# Redesigning a minibinder for a Porphyromonas GntR regulator

Our target was a GntR-family transcriptional regulator from Porphyromonas.

Target sequence: MNPMQPQSIFLQVIERIHNGILSGIYKVGTRIPSVRDMAARLEVNPNTIVKAYDRLIAAGLIESRPGVGNYIREGAIEIVTQERQKRFYNEILPAVAKEMKLLNIPYERVLEHLRHDLDRTMITKGV

Starting binder: MSEEEREAKRAVLRAISRRLRILENALFKMLGNPGVMASPEGKRIFEELLSQNSSAEADLNFLFDNGFFAGLSDEELDATAAE

In silico complex, binder last:
């Protein structure tokens, strides 16, 4: 799918959880919201949350603890990082290259923009 | 258990759940704004909200782990938390 297009609600839920894991909002070993609670927070169908959580369980990111809820598994940060890097090289970069060819954008112009954006982030200490 | 006690337990769950929802929404809004996250003030506020979110989560986990909500069904707990 072209990353320049809007994501489905299902994929938006997955991305939110991934971003939560990477940012520390969802910490390893802590509970994430229930299906019903998350559905209410995002104003989406609970079945969409069930599907998202099932995929997260299958990916090894969360685990179900009967009667208690779903918890972030050890290794979740590494798994999300690897999946995001794979998507970056297999989907995002090819889509960018396709647009650059269509618009005749020279790659050195893109490098200048990326360096500026990355330097802005790296200049600030901490996060 | 009395209905008064049951409602008191629901009220506690509702209050903590709403606080977590507010904090989480603020955290994700900040995360989605690169300008805010790049500023020293934005980073400081994010860290403070993240600390508050972690503390509220720990409070909720403590109550579950110690059986505070015993006697409320899973359906009732889920519905209350979603309010």
């Amino acid at each position: 799918m072209n990353p320049m297009q809007p994501q489905s609600i299902f994929l938006q839920v997955i991305e939110r959880i991934h971003n939560g894991i990477l940012s520390g909002i969802y910490k390893v070993g802590t509970r994430i919201p229930s299906v019903r609670d998350m559905a209410a927070r995002l104003e989406v169908n609970p079945n969409t949350i069930v599907k998202a959580y099932d995929r997260l369980i299958a990916a090894g990111l969360i685990e179900s603890r009967p009667g208690v809820g779903n918890y972030i598994r050890e290794g979740a940060i590494e798994i999300v990082t690897q999946e995001r890097q794979k998507r970056f090289y297999n989907e995002i970069l090819p889509a960018v290259a396709k647009e650059m060819k269509l618009l005749n954008i020279p790659y050195e112009r893109v490098l200048e923009h990326l360096r500026h954006d990355l330097d802005r982030t790296m200049i600030t200490k901490g996060v | 258990m009395s209905e008064e006690e049951r409602e008191a337990k629901r009220a506690v769950l509702r209050a903590i759940s709403r606080r977590l929802r507010i904090l989480e929404n603020a955290l994700f809004k900040m995360l989605g704004n690169p300008g805010v996250m790049a500023s020293p003030e934005g980073k400081r506020i994010f860290e403070e909200l993240l600390s508050q979110n972690s503390s509220a989560e720990a409070d909720l986990n403590f109550l579950f782990d110690n059986g505070f909500f015993a006697g409320l069904s899973d359906e009732e707990l889920d519905a209350t938390a979603a309010e």

Every structure here was computed, as was every verdict on binding; nothing was measured.

## Round 1

We began with binder changes Glu57 to Ile and Asn61 to Asp, which probably left it binding far less tightly. Glu57 had hydrogen-bonded to target Thr30, something isoleucine's side chain cannot do, while Asn61 had grazed target Arg31 and Tyr71. The variant found no reliable pose.

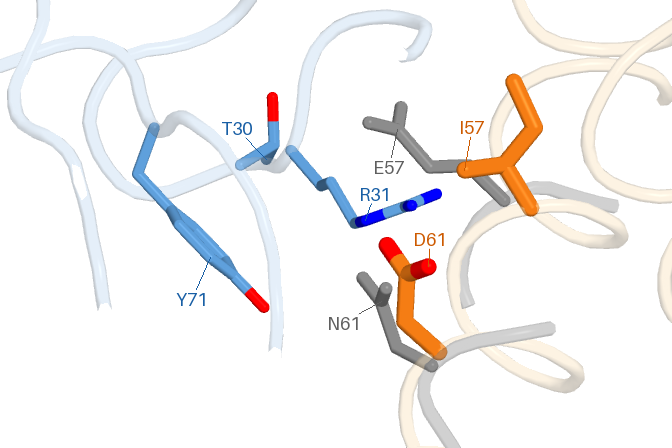
Glu57 to Ile and Asn61 to Asp, overlaid on the parent's pose near target Thr30, Arg31 and Tyr71, with old side chains gray, new ones orange and target residues blue. Each close-up shows one of several predicted models, with close polar atoms joined by dashes; the discussion ignores those that don't recur across predictions.

## Round 2

With Leu27 to Ala and Phe46 to Lys in place, predicted binding was far weaker than the parent's. Leu27 had rested against target Ile25, and Phe46 had brushed target Ser23. No convincing complex emerged, perhaps because both changes removed hydrophobic bulk.

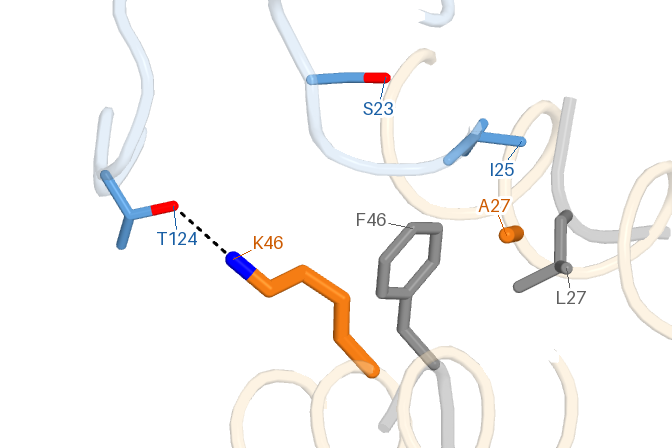
Leu27 to Ala and Phe46 to Lys, with target Ser23, Ile25 and Thr124.

## Round 3

Carrying Phe28 to Ile and Ser54 to Glu, the binder formed a far weaker predicted interaction. Phe28's ring had lain across target Arg16, Gly20, Ile25 and Tyr26, a span isoleucine might struggle to cover. Ser54 had hydrogen-bonded to target Lys27. Without a trustworthy pose, we could not apportion the loss.

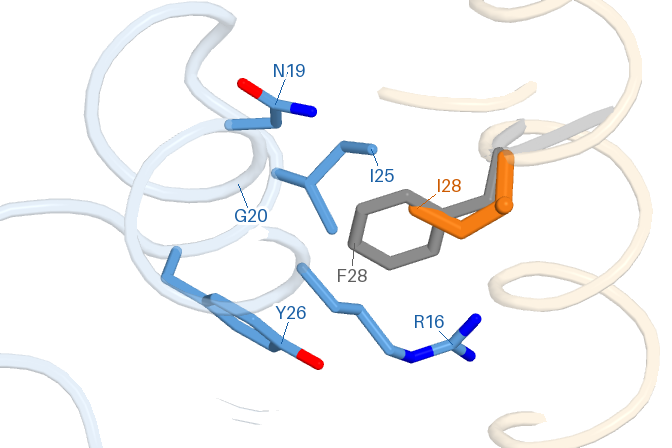
Phe28 to Ile, overlaid on the parent's pose near target Arg16, Gly20, Ile25 and Tyr26.

## Round 4

Glu57 to Gln and Asn61 to Asp probably left the binder holding on far more tightly, and this became the parent. In place of Glu57's hydrogen bond and Asn61's glancing contacts, both new residues packed against target Thr30 and hydrogen-bonded to the backbone of target Arg31. Only position 57 differed from round 1, so alongside Asp61, glutamine was clearly preferred to isoleucine, presumably for its hydrogen-bonding amide.

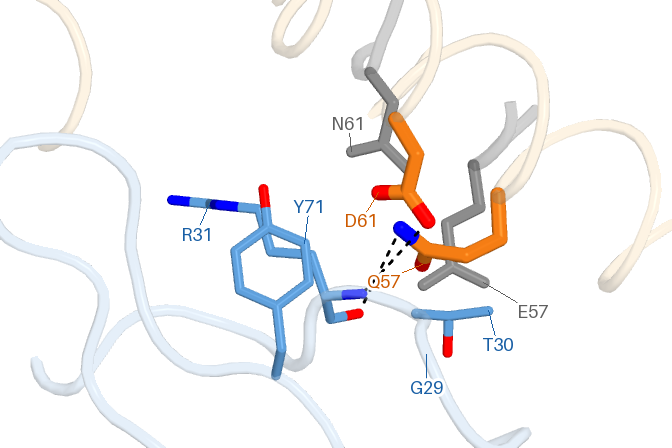
Glu57 to Gln and Asn61 to Asp, with target Thr30, Arg31 and Tyr71.

## Round 5

With Glu24 to Gln and Ala79 to Val, computed binding was far weaker. Glu24, in the binder's first helix, had touched target Ile25, hydrogen-bonded to target Tyr26 and formed a salt bridge with target Arg41. Glutamine kept the shape but not the charge. Ala79 had only skimmed target Arg36. No dependable pose remained.

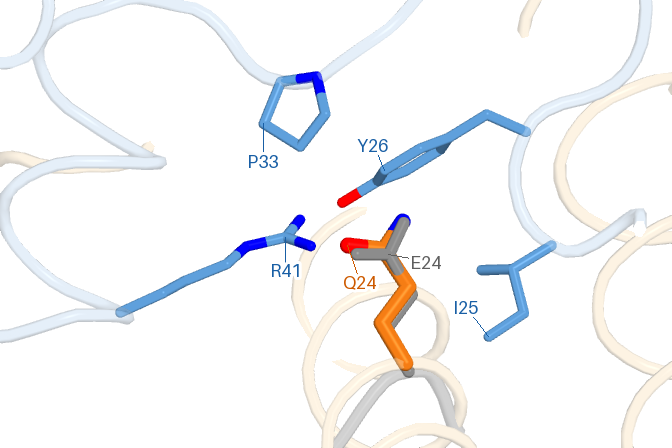
Glu24 to Gln, overlaid on the parent's pose near target Ile25, Tyr26 and Arg41.

## Round 6

Carrying Leu27 to Phe and Lys43 to Ile, the binder was predicted to interact far more weakly. The old side chains had packed against target Ile25 and Met122, respectively; the variant could not be placed reliably. Taken with round 2, this hinted that position 27 needed leucine's size, though both rounds included another change.

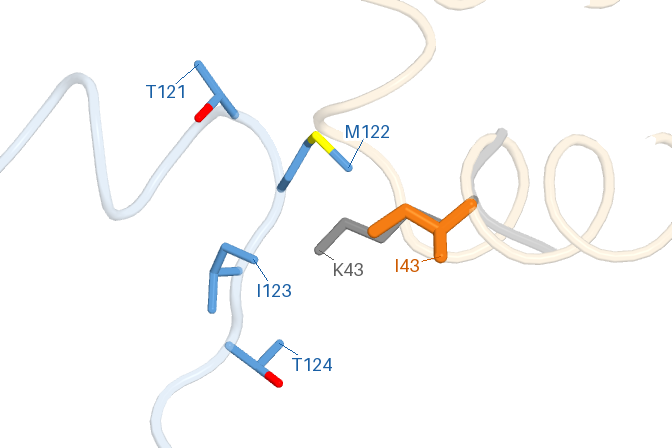
Lys43 to Ile, overlaid on the parent's pose near target Met122 and Thr124.

## Round 7

Leu20 to Ala and Leu31 to Lys probably loosened binding greatly. Leu20 had hardly reached target Arg41, while Leu31 had sat against target Ser23. Putting a charge into that packed position may have been costly, but there was no credible pose to inspect.

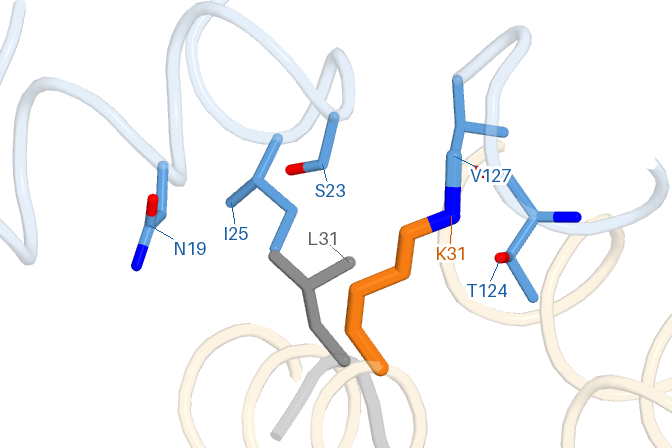
Leu31 to Lys, with target Asn19, Ser23 and Ile25.

## Round 8

With Glu24 to Arg and Leu50 to Phe, predicted binding fell far below the parent's, and the pose became uncertain. Arginine would have faced target Arg41 with a like charge, where glutamate had made a salt bridge. Phenylalanine might also have crowded target Ile25, Leu50's packing partner.

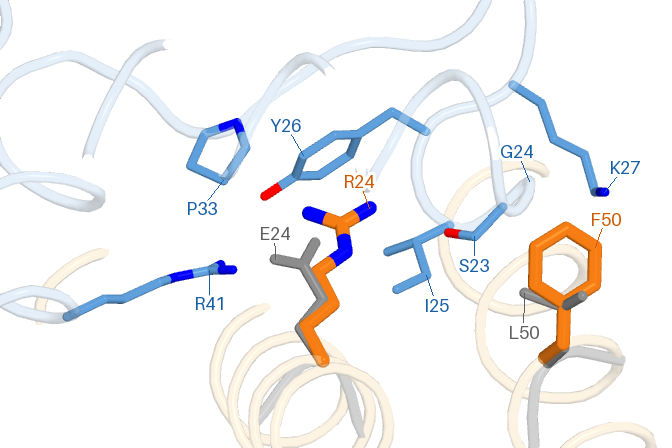
Glu24 to Arg and Leu50 to Phe, overlaid on the parent's pose near target Ile25, Tyr26 and Arg41.

## Round 9

Carrying Arg21 to Lys and Phe64 to Tyr, the binder formed a stronger predicted interaction, and we kept both changes. Lys21 preserved the salt bridge to target Asp37 and the packing on target Arg41, but its charge no longer sat close to that arginine's, which plausibly eased repulsion. Tyr64 kept Phe64's contact with target Arg31 but lost target Val68, and binder Asp74 now reached target Gly67. Either change could have contributed.

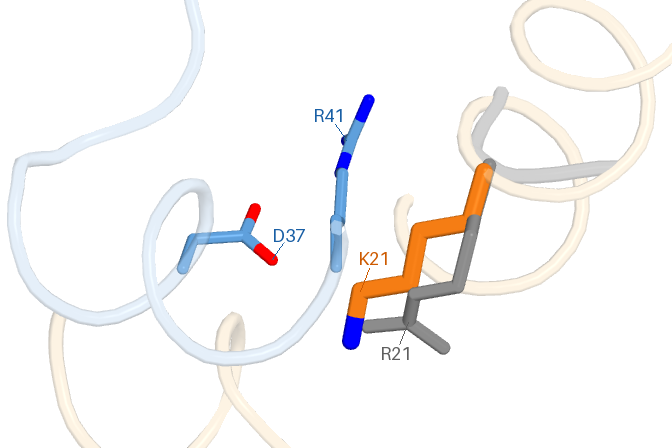
Arg21 to Lys, with target Asp37 and Arg41.

## Round 10

Phe46 to Leu and Ala82 to Lys probably left the binder less tightly bound. Leu46 lost Phe46's light touch on target Ser23, and Lys82 merely grazed target Ala40, where alanine had packed against target Arg36. The pose shifted: binder Lys21 gained a salt bridge to target Glu43, but binder Asn53 lost its hydrogen bond to the backbone of target Ile25.

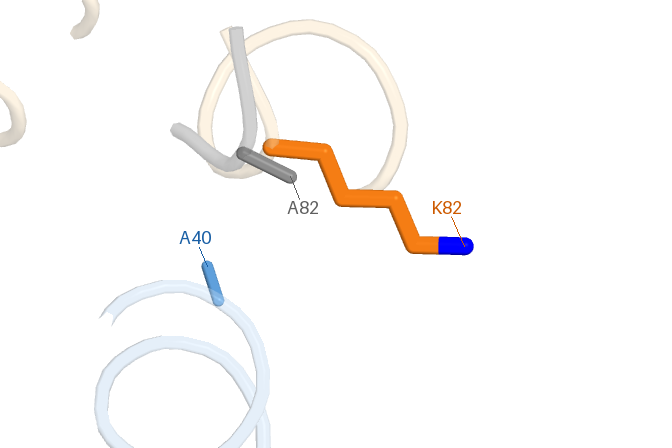
Ala82 to Lys near target Ala40, with the parent overlaid on the new pose.

## Round 11

With Glu24 to Leu and Glu75 to Gln, modelled binding was far weaker, with no settled pose. Leucine could supply neither the hydrogen bond to target Tyr26 nor the salt bridge to target Arg41. Glu75 had been at the fringe of target Arg36, making position 24 the likelier cause.

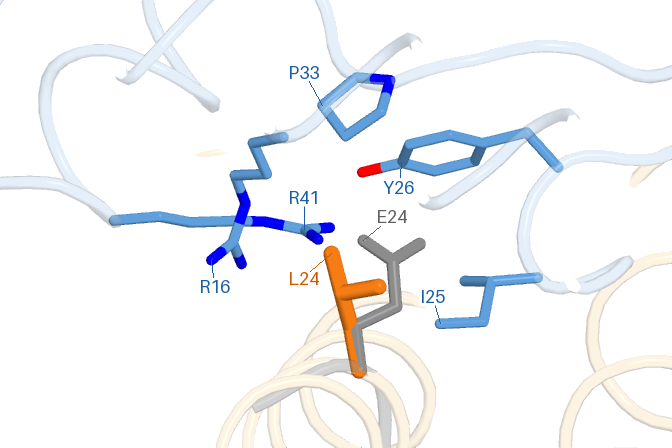
Glu24 to Leu, overlaid on the parent's pose near target Tyr26 and Arg41.

## Round 12

Carrying Glu24 to Gln and Tyr64 to Phe, the binder made a far weaker predicted interaction and could not be docked convincingly. Phenylalanine at 64 had packed against target Arg31 in earlier parents, so suspicion fell on the missing charge opposite target Arg41.

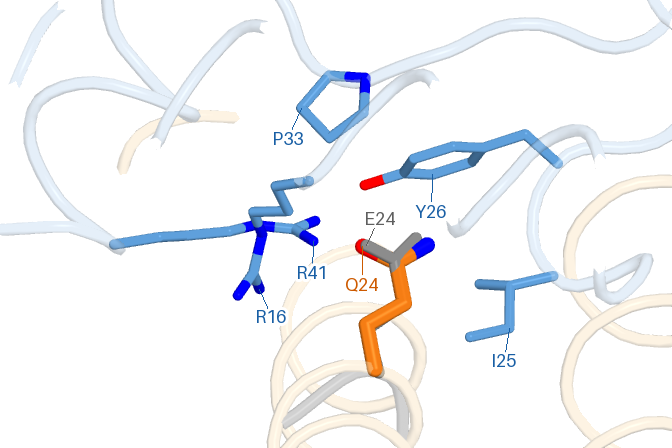
Glu24 to Gln, overlaid on the parent's pose near target Arg16, Tyr26 and Arg41.

## Round 13

Glu24 to Gln and Lys43 to Gln probably weakened binding greatly, leaving no reliable pose. Lys43 had leaned on target Thr124. The thread shared with rounds 5 and 12, however, was neutralizing Glu24, the salt-bridge partner of target Arg41.

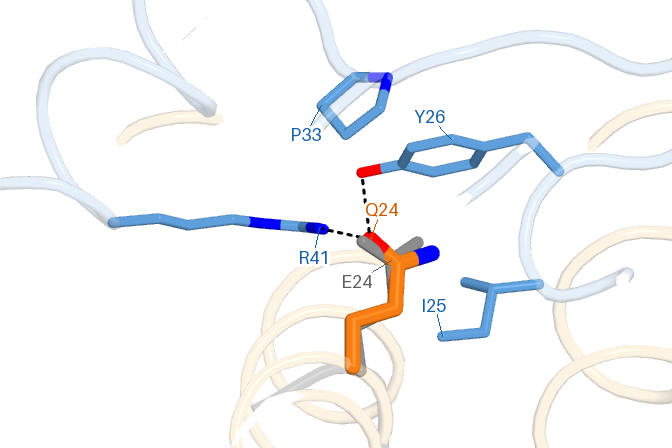
Glu24 to Gln, with target Ile25, Tyr26, Pro33 and Arg41.

## Round 14

With Leu50 to Met and Tyr64 to Ala, predicted binding was weaker. Met50 kept the contact with target Ile25 and added target Gly24, but Ala64 scarcely reached target Arg31, where the ring had packed. Despite new hydrogen bonds to target Lys27 and Thr124, binder Asn53 lost its bond to the target backbone.

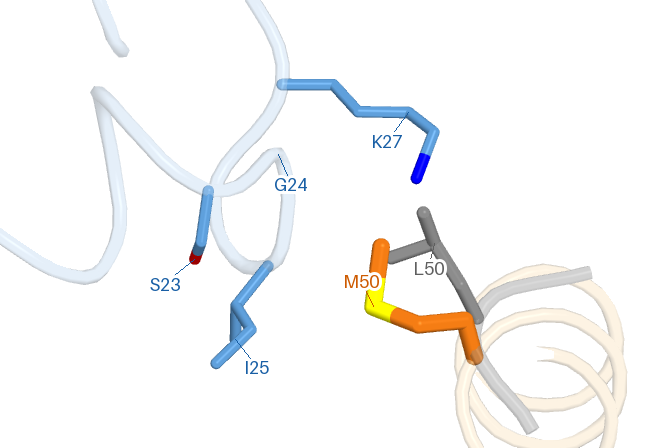
Leu50 to Met, with target Gly24, Ile25 and Lys27.

## Round 15

Carrying Ala38 to Arg and Lys43 to Tyr, the binder roughly matched the parent in predicted binding, and neither change was kept. Arg38 packed against target Arg120, which alanine had only brushed, but brought like charges together, perhaps cancelling the benefit. Position 43 traded target Thr124 for target Lys125.

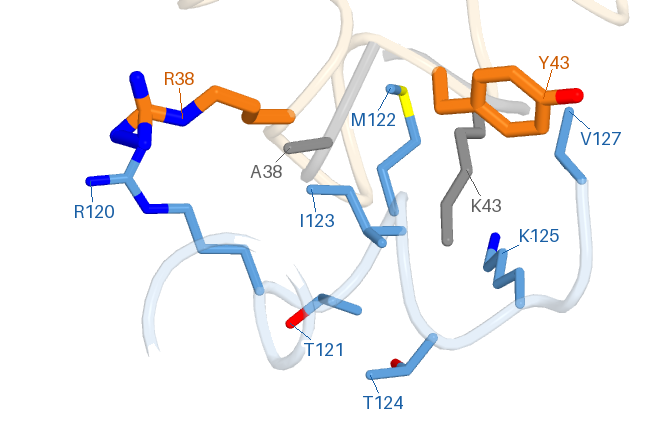
Ala38 to Arg and Lys43 to Tyr, with target Arg120, Thr124 and Lys125.

## Round 16

Lys43 to Trp and Leu50 to Ile probably left the binder holding less tightly. Despite its bulk, Trp43 made less contact with target Thr124 than lysine had. Ile50 still met target Ile25, while binder Asp74 slipped off target Gly67. That last contact had also vanished in round 15 without net cost, so the contacts explained little.

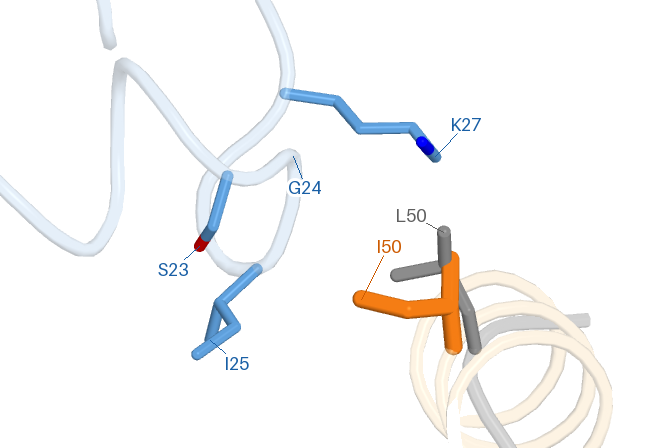
Leu50 to Ile, with target Gly24, Ile25 and Lys27.

## Round 17

With Lys43 to Gln and Asp74 to Lys, predicted binding was stronger, and both changes were kept. Gln43 exchanged packing on target Thr124 for a hydrogen bond to the backbone of target Met122. Lys74 stayed against target Gly67, and binder Asp78 gained a salt bridge to target Arg31 and packing on target Ser34, though binder Ser54 left target Lys27. The credit could not be divided, but Gln43's presence here pointed further to Glu24's loss as the trouble in round 13.

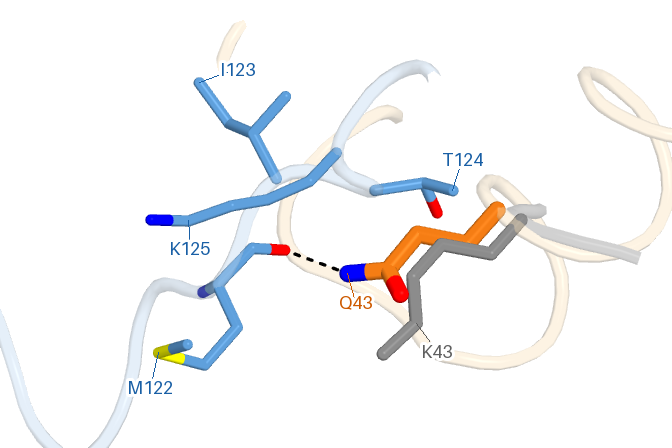
Lys43 to Gln, with target Met122 and Thr124.

## What this target wants

Round 17 gave the best design, predicted to bind far better than the start. It carried Lys21, Gln43, Gln57, Asp61, Tyr64 and Lys74.

Final binder: MSEEEREAKRAVLRAISRRLKILENALFKMLGNPGVMASPEGQRIFEELLSQNSSAQADLDFLYDNGFFAGLSKEELDATAAE

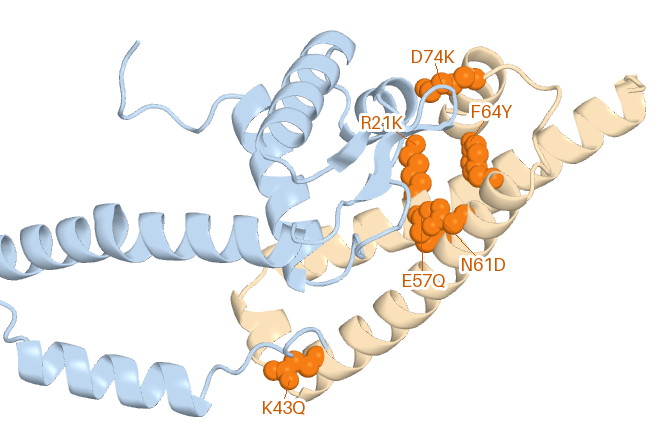
The final complex, with the target pale blue, the binder pale orange and side chains differing from the start as orange spheres.

The predictions favored, above all, glutamate at binder position 24, facing target Tyr26 and Arg41. Every variant replacing it fared far worse, although it was never changed alone. They also favored hydrophobic packing around target Ile25, from binder Leu27, Phe28, Phe46 and Leu50, with Leu31 nearby.

Around that core, the preferred designs offered amides to the target's backbone: binder Gln43 to Met122, Asn53 to Ile25 and Gln57 to Arg31. Target Arg31 was also met by a ring at binder position 64 and an acid at 78. Lys21 and Asp61 each arrived in a favorable pair, though Asp61 was not among the final design's main contacts.

The predictions argued against isoleucine at 57 and, more tentatively, against resizing or charging the hydrophobic core or crowding the target's arginines with positive charge.